Scientist: The target is a bacterial BrnT family toxin: MAIGFEWDERKRASNERKHGVDLLRAARIFEGEVLEAPDRRRDYGEPRFIAIGLVGDDCFVLVWTPRNGRRRLISAWKGGRDERQIHQDRVSGRNPRDG

The starting antibody Fv is: VH: QVQLVQSGAEVKKPGSSVKVSCKASGGTLDRSGVSWVRQAPGQGLEWMGWIYSLVDYPNYAQKFQGRVIITADESSNTAYMELNSLKSEDTAVYYCAKADYNEDSYTDYDDSSILAIWGQGTMVTVSS VL: DIVLTQTPLSLPVSLGDQASISCRSSQSLLDSKGNTYLHWYLQKPGQSPKLLIYKASNRYSGVPDRFSGSGSGTDFTLKISRVEAEDLGVYFCSQDYQVVGITFGAGTKLELK

Modelled complex:
């Protein structure tokens, strides 16, 4: 039913030290509307995805990969005005390629 | 520190198109927007549009809607601006620019498109 | 579009003078969180613009402390306490109050008398 999460506890701690963000808190963006895109920055040898969403008043960017039928959490950081605008556009149904 | 290097000058005829490239080195494009700004000879600065390359999300100034296409190729760390249906009024220097993004800049403040890092500019001349 | 009006358009100075440049916005650039979305750039002859001041009053890295910015809402000022030769060029204010609607002032040319 609900898609589960998995994570590495060392990575979770490292992400919180580096970005000030708990991966598990950031994963709560999936409780609402998210904008999601494939992560095409590199060939990672696995599919990766980038999700942008809100948890309360915070905007998060979350990188994850599908693994064992779950979302494996890789990294997360807070989004600023740019990411909030992108999420707002997603909620309104705006198509970014209509130029 | 990230540096932005743009493609060379171009001379174009009216009605044609131009595509200017902007390659990042010493960093990535991935966590901030890349803006395109132009400057006609002897004139001020005009923002054309922006792309948030991480999720391939462009936005355009209303004046350029329908004529400009801004893209990014994350694998080559390069952004592109294509301007179609060129007119003599499009003769300008075209800049790419981005924020000086780093880990310390993602606090609760809105991290706007504060354009700290600029490419060297690309002169596009439109003449018959 | 938010219009930024700069005055003066040309500012002749002698080296060592204090210089003051005004930027007025057609609407408030202050958001509900207290952020002010007004920035200042310097473009020296033959060069790309360079960021000087962000969010009205914050000096960007490497910018000398003789540059200061002030203002809130609609009226903003850039001051140079003692003009040096490297400060000559065109100064632009810019706003990004709305992410998509970035605009610039027309510029103020700081030049020698």
């Amino acid at each position: 039913m609900a898609i589960g999460f998995e994570w590495d506890e060392r990575k979770r701690a490292s992400n919180e030290r580096k970005h000030g963000v708990d991966l598990l808190r950031a994963a709560r963006i999936f409780e609402g509307e998210v904008l999601e895109a494939p992560d095409r920055r590199r060939d990672y040898g696995e599919p990766r995805f980038i999700a942008i969403g809100l948890v309360g008043d915070d905007c998060f960017v979350l990188v994850w990969t599908p693994r064992n039928g779950r979302r494996r959490l890789i990294s997360a950081w807070k989004g600023g005005r740019d990411e909030r605008q992108i999420h707002q556009d997603r909620v309104s149904g705006r198509n970014p390629r209509d130029g | 520190q990230v540096q932005l290097v743009q493609s060379g000058a171009e001379v174009k005829k009216p009605g044609s198109s131009v595509k200017v490239s902007c390659k990042a080195s010493g960093g990535t494009l991935d966590r901030s927007g890349v803006s395109w700004v132009r400057q006609a000879p002897g004139q001020g600065l005009e923002w054309m549009g922006w792309i948030y390359s991480l999720v391939d999300y462009p936005n355009y100034a209303q004046k350029f809607q329908g004529r400009v296409i801004i893209t990014a190729d994350e694998s080559s760390n390069t952004a592109y601006m294509e301007l179609n249906s060129l007119k003599s009024e499009d003769t300008a220097v075209y800049y790419c620019a981005k924020a000086d993004y780093n880990e310390d800049s993602y606090t609760d403040y809105d991290d706007s498109s504060i354009l700290a890092i600029w490419g060297q500019g690309t002169m596009v001349t439109v003449s018959s | 579009d938010i219009v930024l009006t700069q005055t003066p358009l040309s500012l002749p100075v002698s080296l060592g003078d204090q210089a003051s440049i005004s930027c007025r916005s057609s609407q408030s650039l202050l958001d509900s969180k207290g952020n002010t979305y007004l920035h200042w750039y310097l473009q020296k002859p033959g060069q790309s613009p360079k960021l000087l001041i962000y969010k009205a009053s914050n000096r960007y890295s490497g910018v000398p402390d003789r540059f200061s910015g002030s203002g809130s809402g609609t009226d903003f000022t850039l001051k140079i306490s003692r003009v040096e030769a490297e400060d000559l060029g065109v100064y632009f204010c810019s706003q990004d109050y709305q992410v998509v609607g970035i605009t610039f002032g027309a510029g103020t040319k700081l030049e020698l008398k």

Where do they meet?

Colleague: The heavy chain, HC, covers a hydrophobic patch including target Leu35, Ile50, Trp77 and Ile86. The light chain, LC, sits by helical Arg81 and Gln85. Numbering is sequential along each chain, and residues without HC or LC belong to the target. All structures are modelled, and outcomes are predicted from those interfaces rather than measured.

Scientist: What does HC p.Leu54Tyr do in the first round?

Colleague: This CDR-H2 leucine rests against Arg41, Ile50 and Trp77. Tyrosine ranks far worse than the start, which remains the incumbent, our best design so far. No reliable pose emerges, perhaps because the ring is too bulky.

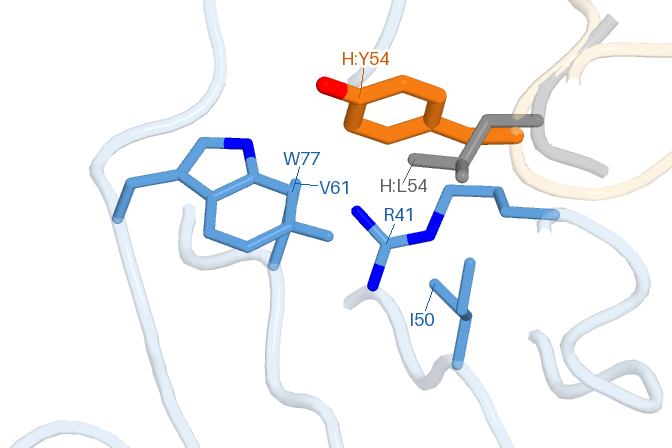
HC p.Leu54Tyr, with the old side chain gray, the new one orange, and target Arg41, Ile50, Val61 and Trp77 blue. Each close-up shows one of several predicted models, with close polar atoms joined by dashes; the text goes by what most predictions agree on, which may be fewer bonds.

Scientist: And LC p.Lys33Glu?

Colleague: The CDR-L1 lysine lies near Arg84, another positive charge. Reversing its charge is predicted to destabilize the complex greatly. The antibody cannot be placed confidently, and the contacts don't explain why an apparently complementary charge fares so badly.

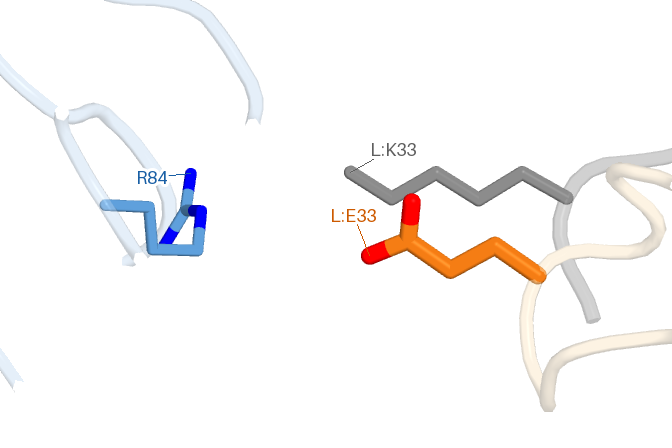
LC p.Lys33Glu beside target Arg84.

Scientist: How about HC p.Leu54Phe?

Colleague: This again replaces the leucine touching Arg41, Ile50 and Trp77. It ranks far worse, with no dependable pose. Phenylalanine lacks tyrosine's hydroxyl, so the shared aromatic ring is the likelier problem.

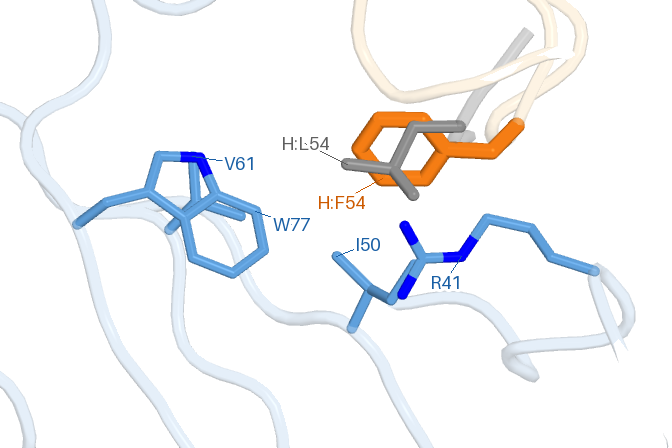
HC p.Leu54Phe among target Arg41, Ile50, Val61 and Trp77.

Scientist: What happens with HC p.Asp110Leu?

Colleague: The aspartate, in CDR-H3, leans on Arg81. The ranking is essentially unchanged, so the incumbent stays. Leucine finds no lasting contact, but HC Asp111 forms a salt bridge with Arg81 and the HC Ser112 backbone hydrogen-bonds to Asp82. These neighbours may compensate.

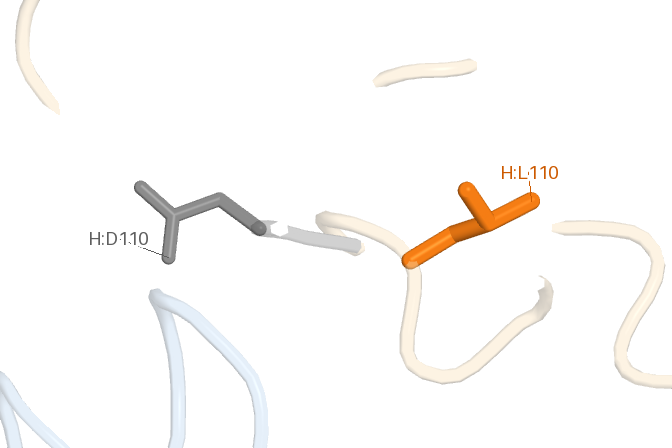
HC p.Asp110Leu, with the old binder laid onto the new pose and no target residue close enough to draw.

Scientist: And HC p.Tyr57Arg?

Colleague: This CDR-H2 tyrosine lies against Ile86, Asp89 and Pro96 and hydrogen-bonds to Asp89. Arginine is predicted to destabilize the complex severely, leaving the pose uncertain. It could in principle pair with Asp89, but probably cannot replace the ring's packing.

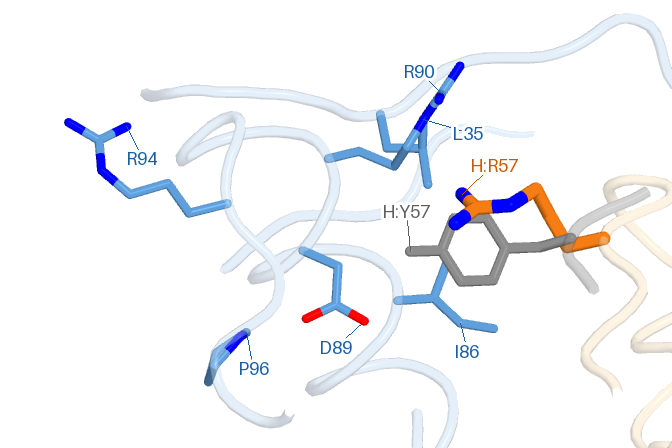
HC p.Tyr57Arg near target Leu35, Ile86, Asp89 and Pro96.

Scientist: What about HC p.Arg31Leu?

Colleague: The CDR-H1 arginine contacts Trp77. With leucine, the design ranks far worse and has no trustworthy pose. A long, cationic side chain can lie favorably along an aromatic ring, which may be what leucine fails to reproduce.

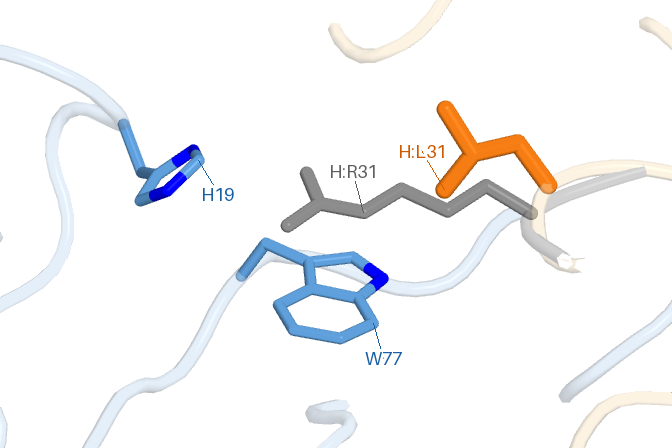
HC p.Arg31Leu with target His19 and Trp77.

Scientist: How does HC p.Gly33Pro fare?

Colleague: This CDR-H1 glycine only grazes Asp82. Proline is predicted to stabilize the complex, and this design becomes the incumbent. The ring packs against Asp82, HC Tyr57 reaches Leu35, and the HC Ile70 backbone hydrogen-bonds to Arg97. Meanwhile HC Trp50 leaves Asp82, and HC Glu103 loses its salt bridge to Lys18. Filling the space beside Asp82 plausibly helps outweigh those losses.

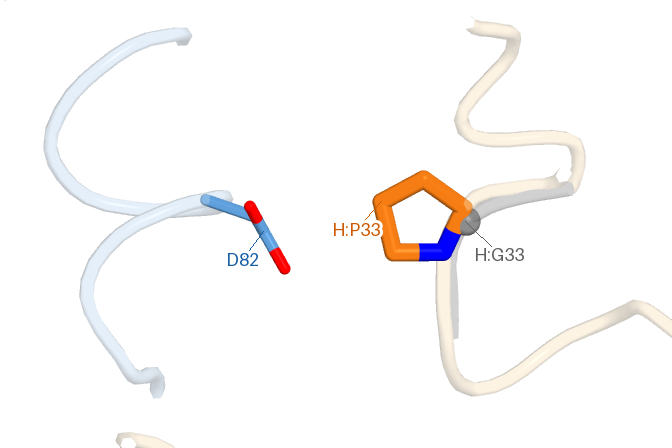
HC p.Gly33Pro beside target Asp82.

Scientist: And LC p.Tyr37Pro?

Colleague: The CDR-L1 tyrosine rests on Arg81. Proline ranks worse than the incumbent and is dropped. It makes no consistent target contact, so Arg81 probably loses useful support, and the loop's backbone may also be strained.

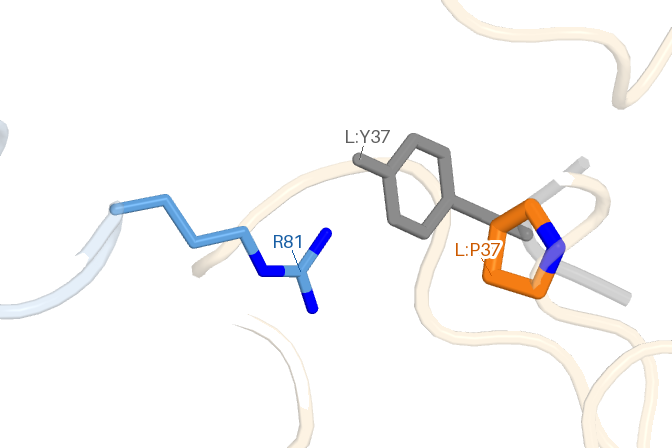
LC p.Tyr37Pro beside target Arg81.

Scientist: What does HC p.Ser112Gly do?

Colleague: In the incumbent, this CDR-H3 serine hydrogen-bonds to Asp82. Glycine ranks better and is carried forward with HC Pro33. It hardly brushes Asp82, so contacts don't explain the gain. Less crowding or a freer backbone might let the loop settle.

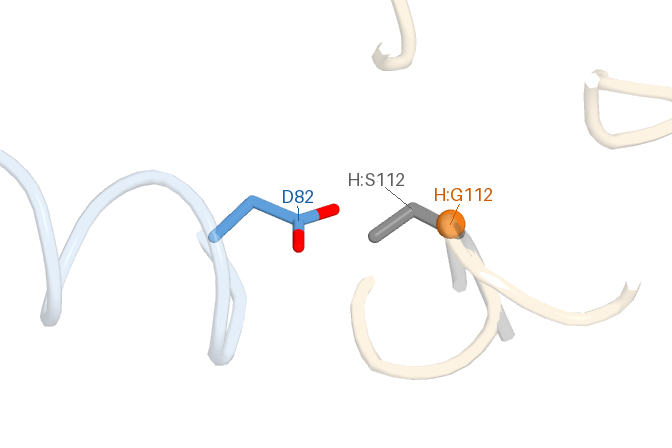
HC p.Ser112Gly beside target Asp82.

Scientist: How about HC p.Tyr57Leu?

Colleague: The tyrosine now touches Leu35 as well as Ile86, Asp89 and Pro96, and still hydrogen-bonds to Asp89. Leucine ranks far worse, without a credible pose. Since neither arginine's charge nor leucine's hydrophobicity suffices, the site seems to favor a broad ring with a polar tip.

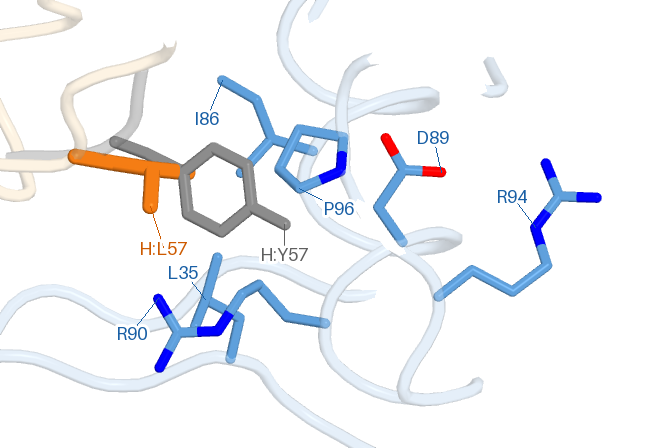
HC p.Tyr57Leu near target Leu35, Ile86, Asp89 and Pro96.

Scientist: And LC p.Tyr97Leu?

Colleague: This CDR-L3 tyrosine hydrogen-bonds to Arg81 through its backbone. The substitution ranks about level and is not kept. Leucine makes the same bond, which presumably depends little on the side chain. Elsewhere, HC Gln65 picks up contact with Gly99.

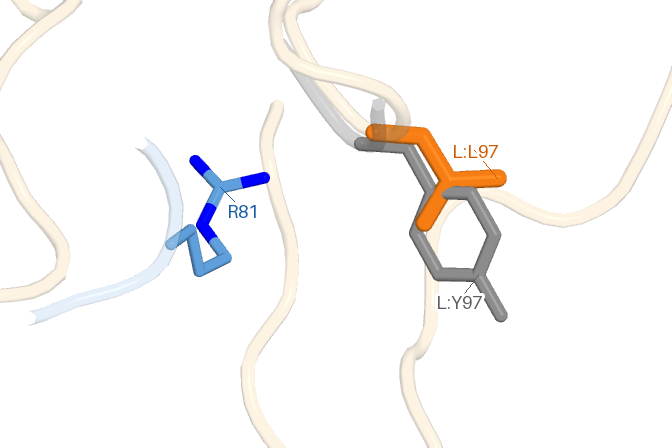
LC p.Tyr97Leu beside target Arg81.

Scientist: What comes of HC p.Asp104Glu?

Colleague: The CDR-H3 aspartate has no persistent target contact. Predicted stability hardly moves, and the incumbent stands. Glutamate finds no partner either, as might be expected when the same charge is merely extended slightly.

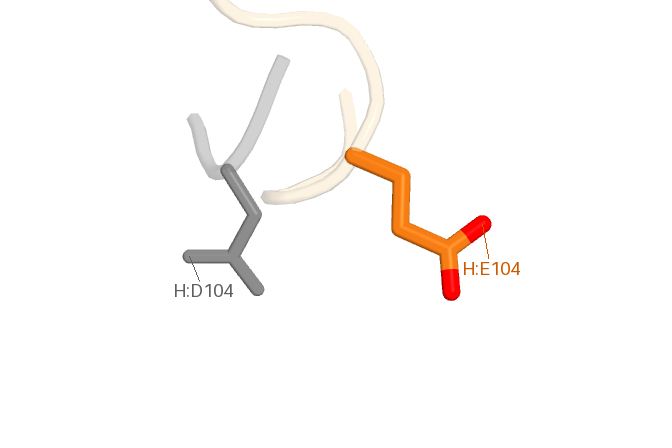
HC p.Asp104Glu, with the old binder overlaid on the new pose and no target residue near enough to show.

Scientist: What about HC p.Tyr52Arg?

Colleague: This CDR-H2 tyrosine hydrogen-bonds to Glu83 and packs against it and Ile86. Arginine is predicted to destabilize the complex. It forms salt bridges with Asp82 and Glu83 and still touches Ile86, while HC Trp50 regains Asp82. However, HC Arg31 loses Trp77 and HC Val55 loses Ile86. The new charge pairs apparently fail to repay the disturbed packing.

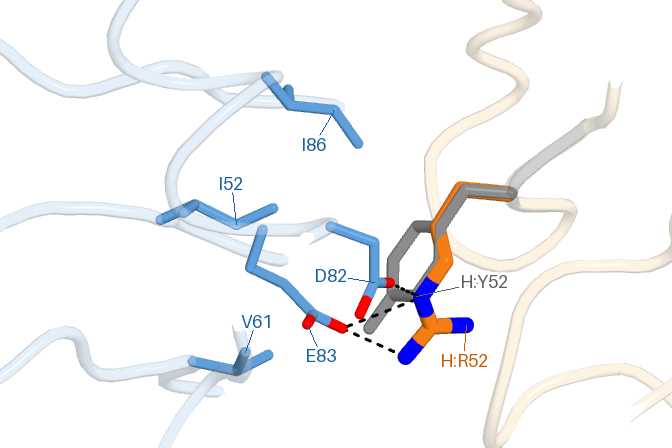
HC p.Tyr52Arg among target Ile52, Val61, Asp82, Glu83 and Ile86.

Scientist: And HC p.Leu54Phe on the present incumbent?

Colleague: The leucine still sits against Arg41, Ile50 and Trp77. Once more phenylalanine ranks far worse and yields no reliable pose. The retained substitutions seem to have made no room for a ring.

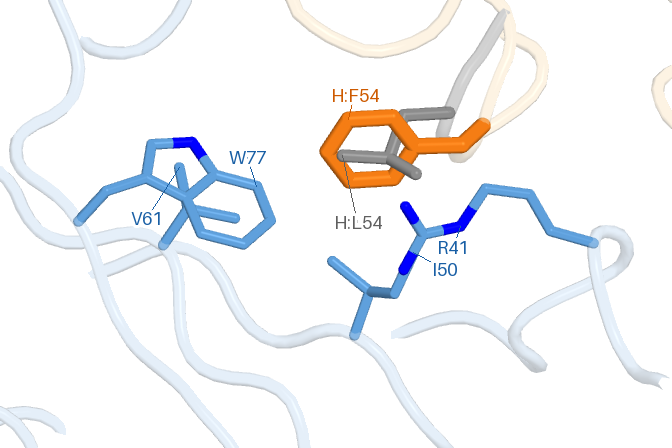
HC p.Leu54Phe with target Arg41, Ile50, Val61 and Trp77.

Scientist: How does HC p.Pro33Lys compare?

Colleague: The proline packs against Asp82. This round is roughly a tie, so proline stays. Lysine keeps that packing and adds a salt bridge to Asp82, while HC Val55 loses Ile86. That such different residues perform alike suggests occupying this space matters more than proline's rigidity.

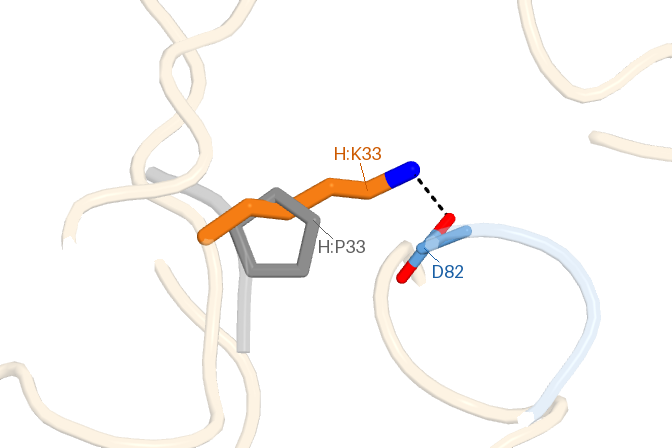
HC p.Pro33Lys beside target Asp82.

Scientist: What happens with HC p.Tyr109Pro?

Colleague: This CDR-H3 tyrosine touches Lys78 and Gly79. Proline is predicted to stabilize the complex and joins the incumbent. It contacts only Lys78, but HC Ser113 gains a hydrogen bond to Asp82, and HC Glu74 comes near the like-charged Asp39. Proline restricts the backbone and may hold the loop in a suitable shape.

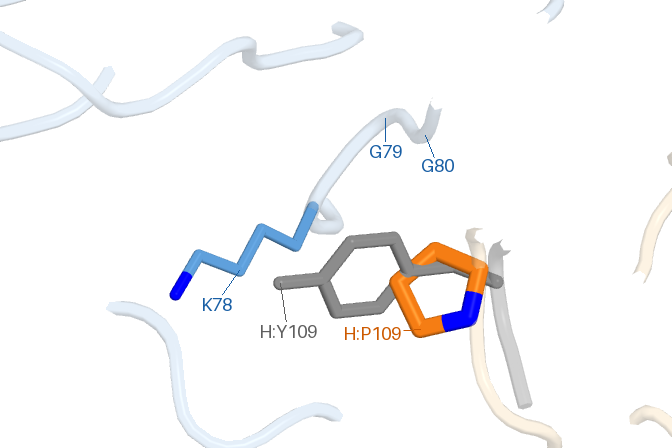
HC p.Tyr109Pro with target Lys78, Gly79 and Gly80.

Scientist: And HC p.Tyr106Thr?

Colleague: This CDR-H3 tyrosine contacts Lys18 and His19 in the starting design but has no steady partner in the incumbent. Threonine ranks about the same and is not adopted. It is equally unengaged, suggesting the position now contributes little. The HC Glu103 backbone gains a hydrogen bond to His19, while HC Glu74 loses its bond to the Arg41 backbone.

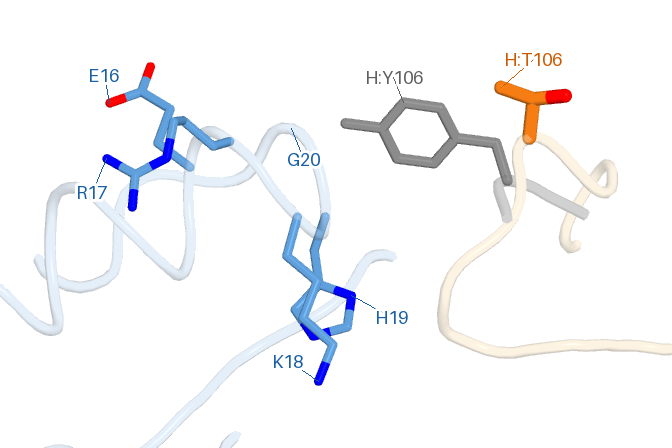
HC p.Tyr106Thr near target Glu16, Arg17, Lys18, His19 and Gly20.

Scientist: What does HC p.Gly112Asp do?

Colleague: The glycine only skims Asp82. Aspartate ranks worse, so glycine remains. The new carboxylate sits near Asp82 and Glu83, and repulsion likely outweighs an added contact between HC Pro109 and Gly80.

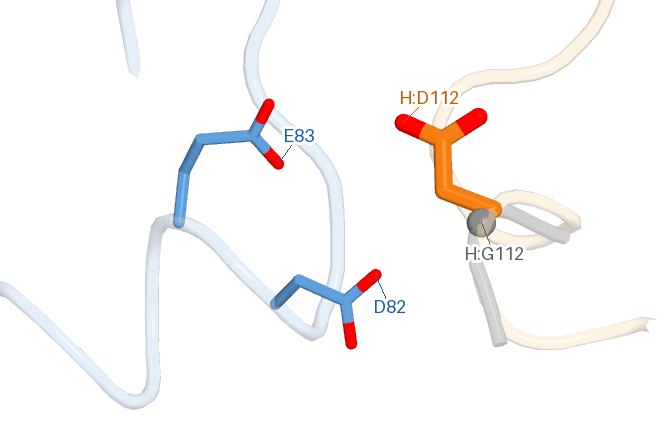
HC p.Gly112Asp beside target Asp82 and Glu83.

Scientist: Which design is best overall?

Colleague: The one combining HC p.Gly33Pro, HC p.Ser112Gly and HC p.Tyr109Pro. It ranks far better than the start, with a confidently predicted interface. Its sequence is: VH: QVQLVQSGAEVKKPGSSVKVSCKASGGTLDRSPVSWVRQAPGQGLEWMGWIYSLVDYPNYAQKFQGRVIITADESSNTAYMELNSLKSEDTAVYYCAKADYNEDSYTDPDDGSILAIWGQGTMVTVSS VL: DIVLTQTPLSLPVSLGDQASISCRSSQSLLDSKGNTYLHWYLQKPGQSPKLLIYKASNRYSGVPDRFSGSGSGTDFTLKISRVEAEDLGVYFCSQDYQVVGITFGAGTKLELK

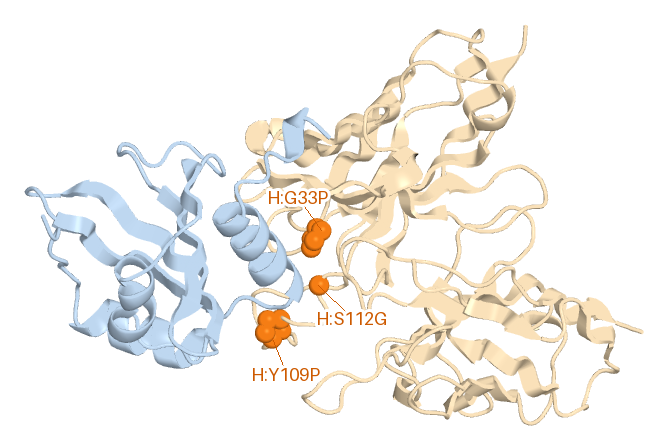
The whole final complex, with the target pale blue, the binder pale orange and side chains differing from the start as orange spheres.

Scientist: So what does this target want from a binder?

Colleague: The predictions favor a closely fitted CDR-H2 on the hydrophobic patch: aliphatic HC Leu54 against Ile50 and Trp77, with HC Tyr52 and HC Tyr57 packing on Ile86 while hydrogen-bonding to Glu83 and Asp89, respectively. HC Val55 also lies in this patch, though it is untested. Around that core, they favor keeping HC Arg31 on Trp77, LC Tyr37 on Arg81, and LC Lys33.

The predicted gains come near Asp82 and Lys78, seemingly through fit and loop shape: a side chain that reaches Asp82 at HC 33, proline at HC 109 and glycine at HC 112. The predictions disfavor aromatic rings at HC 54, arginine or leucine at HC 57, proline at LC 37 and an acid at HC 112. They also caution against choosing by charge alone, since arginine at HC 52 and glutamate at LC 33 both look complementary yet rank worse.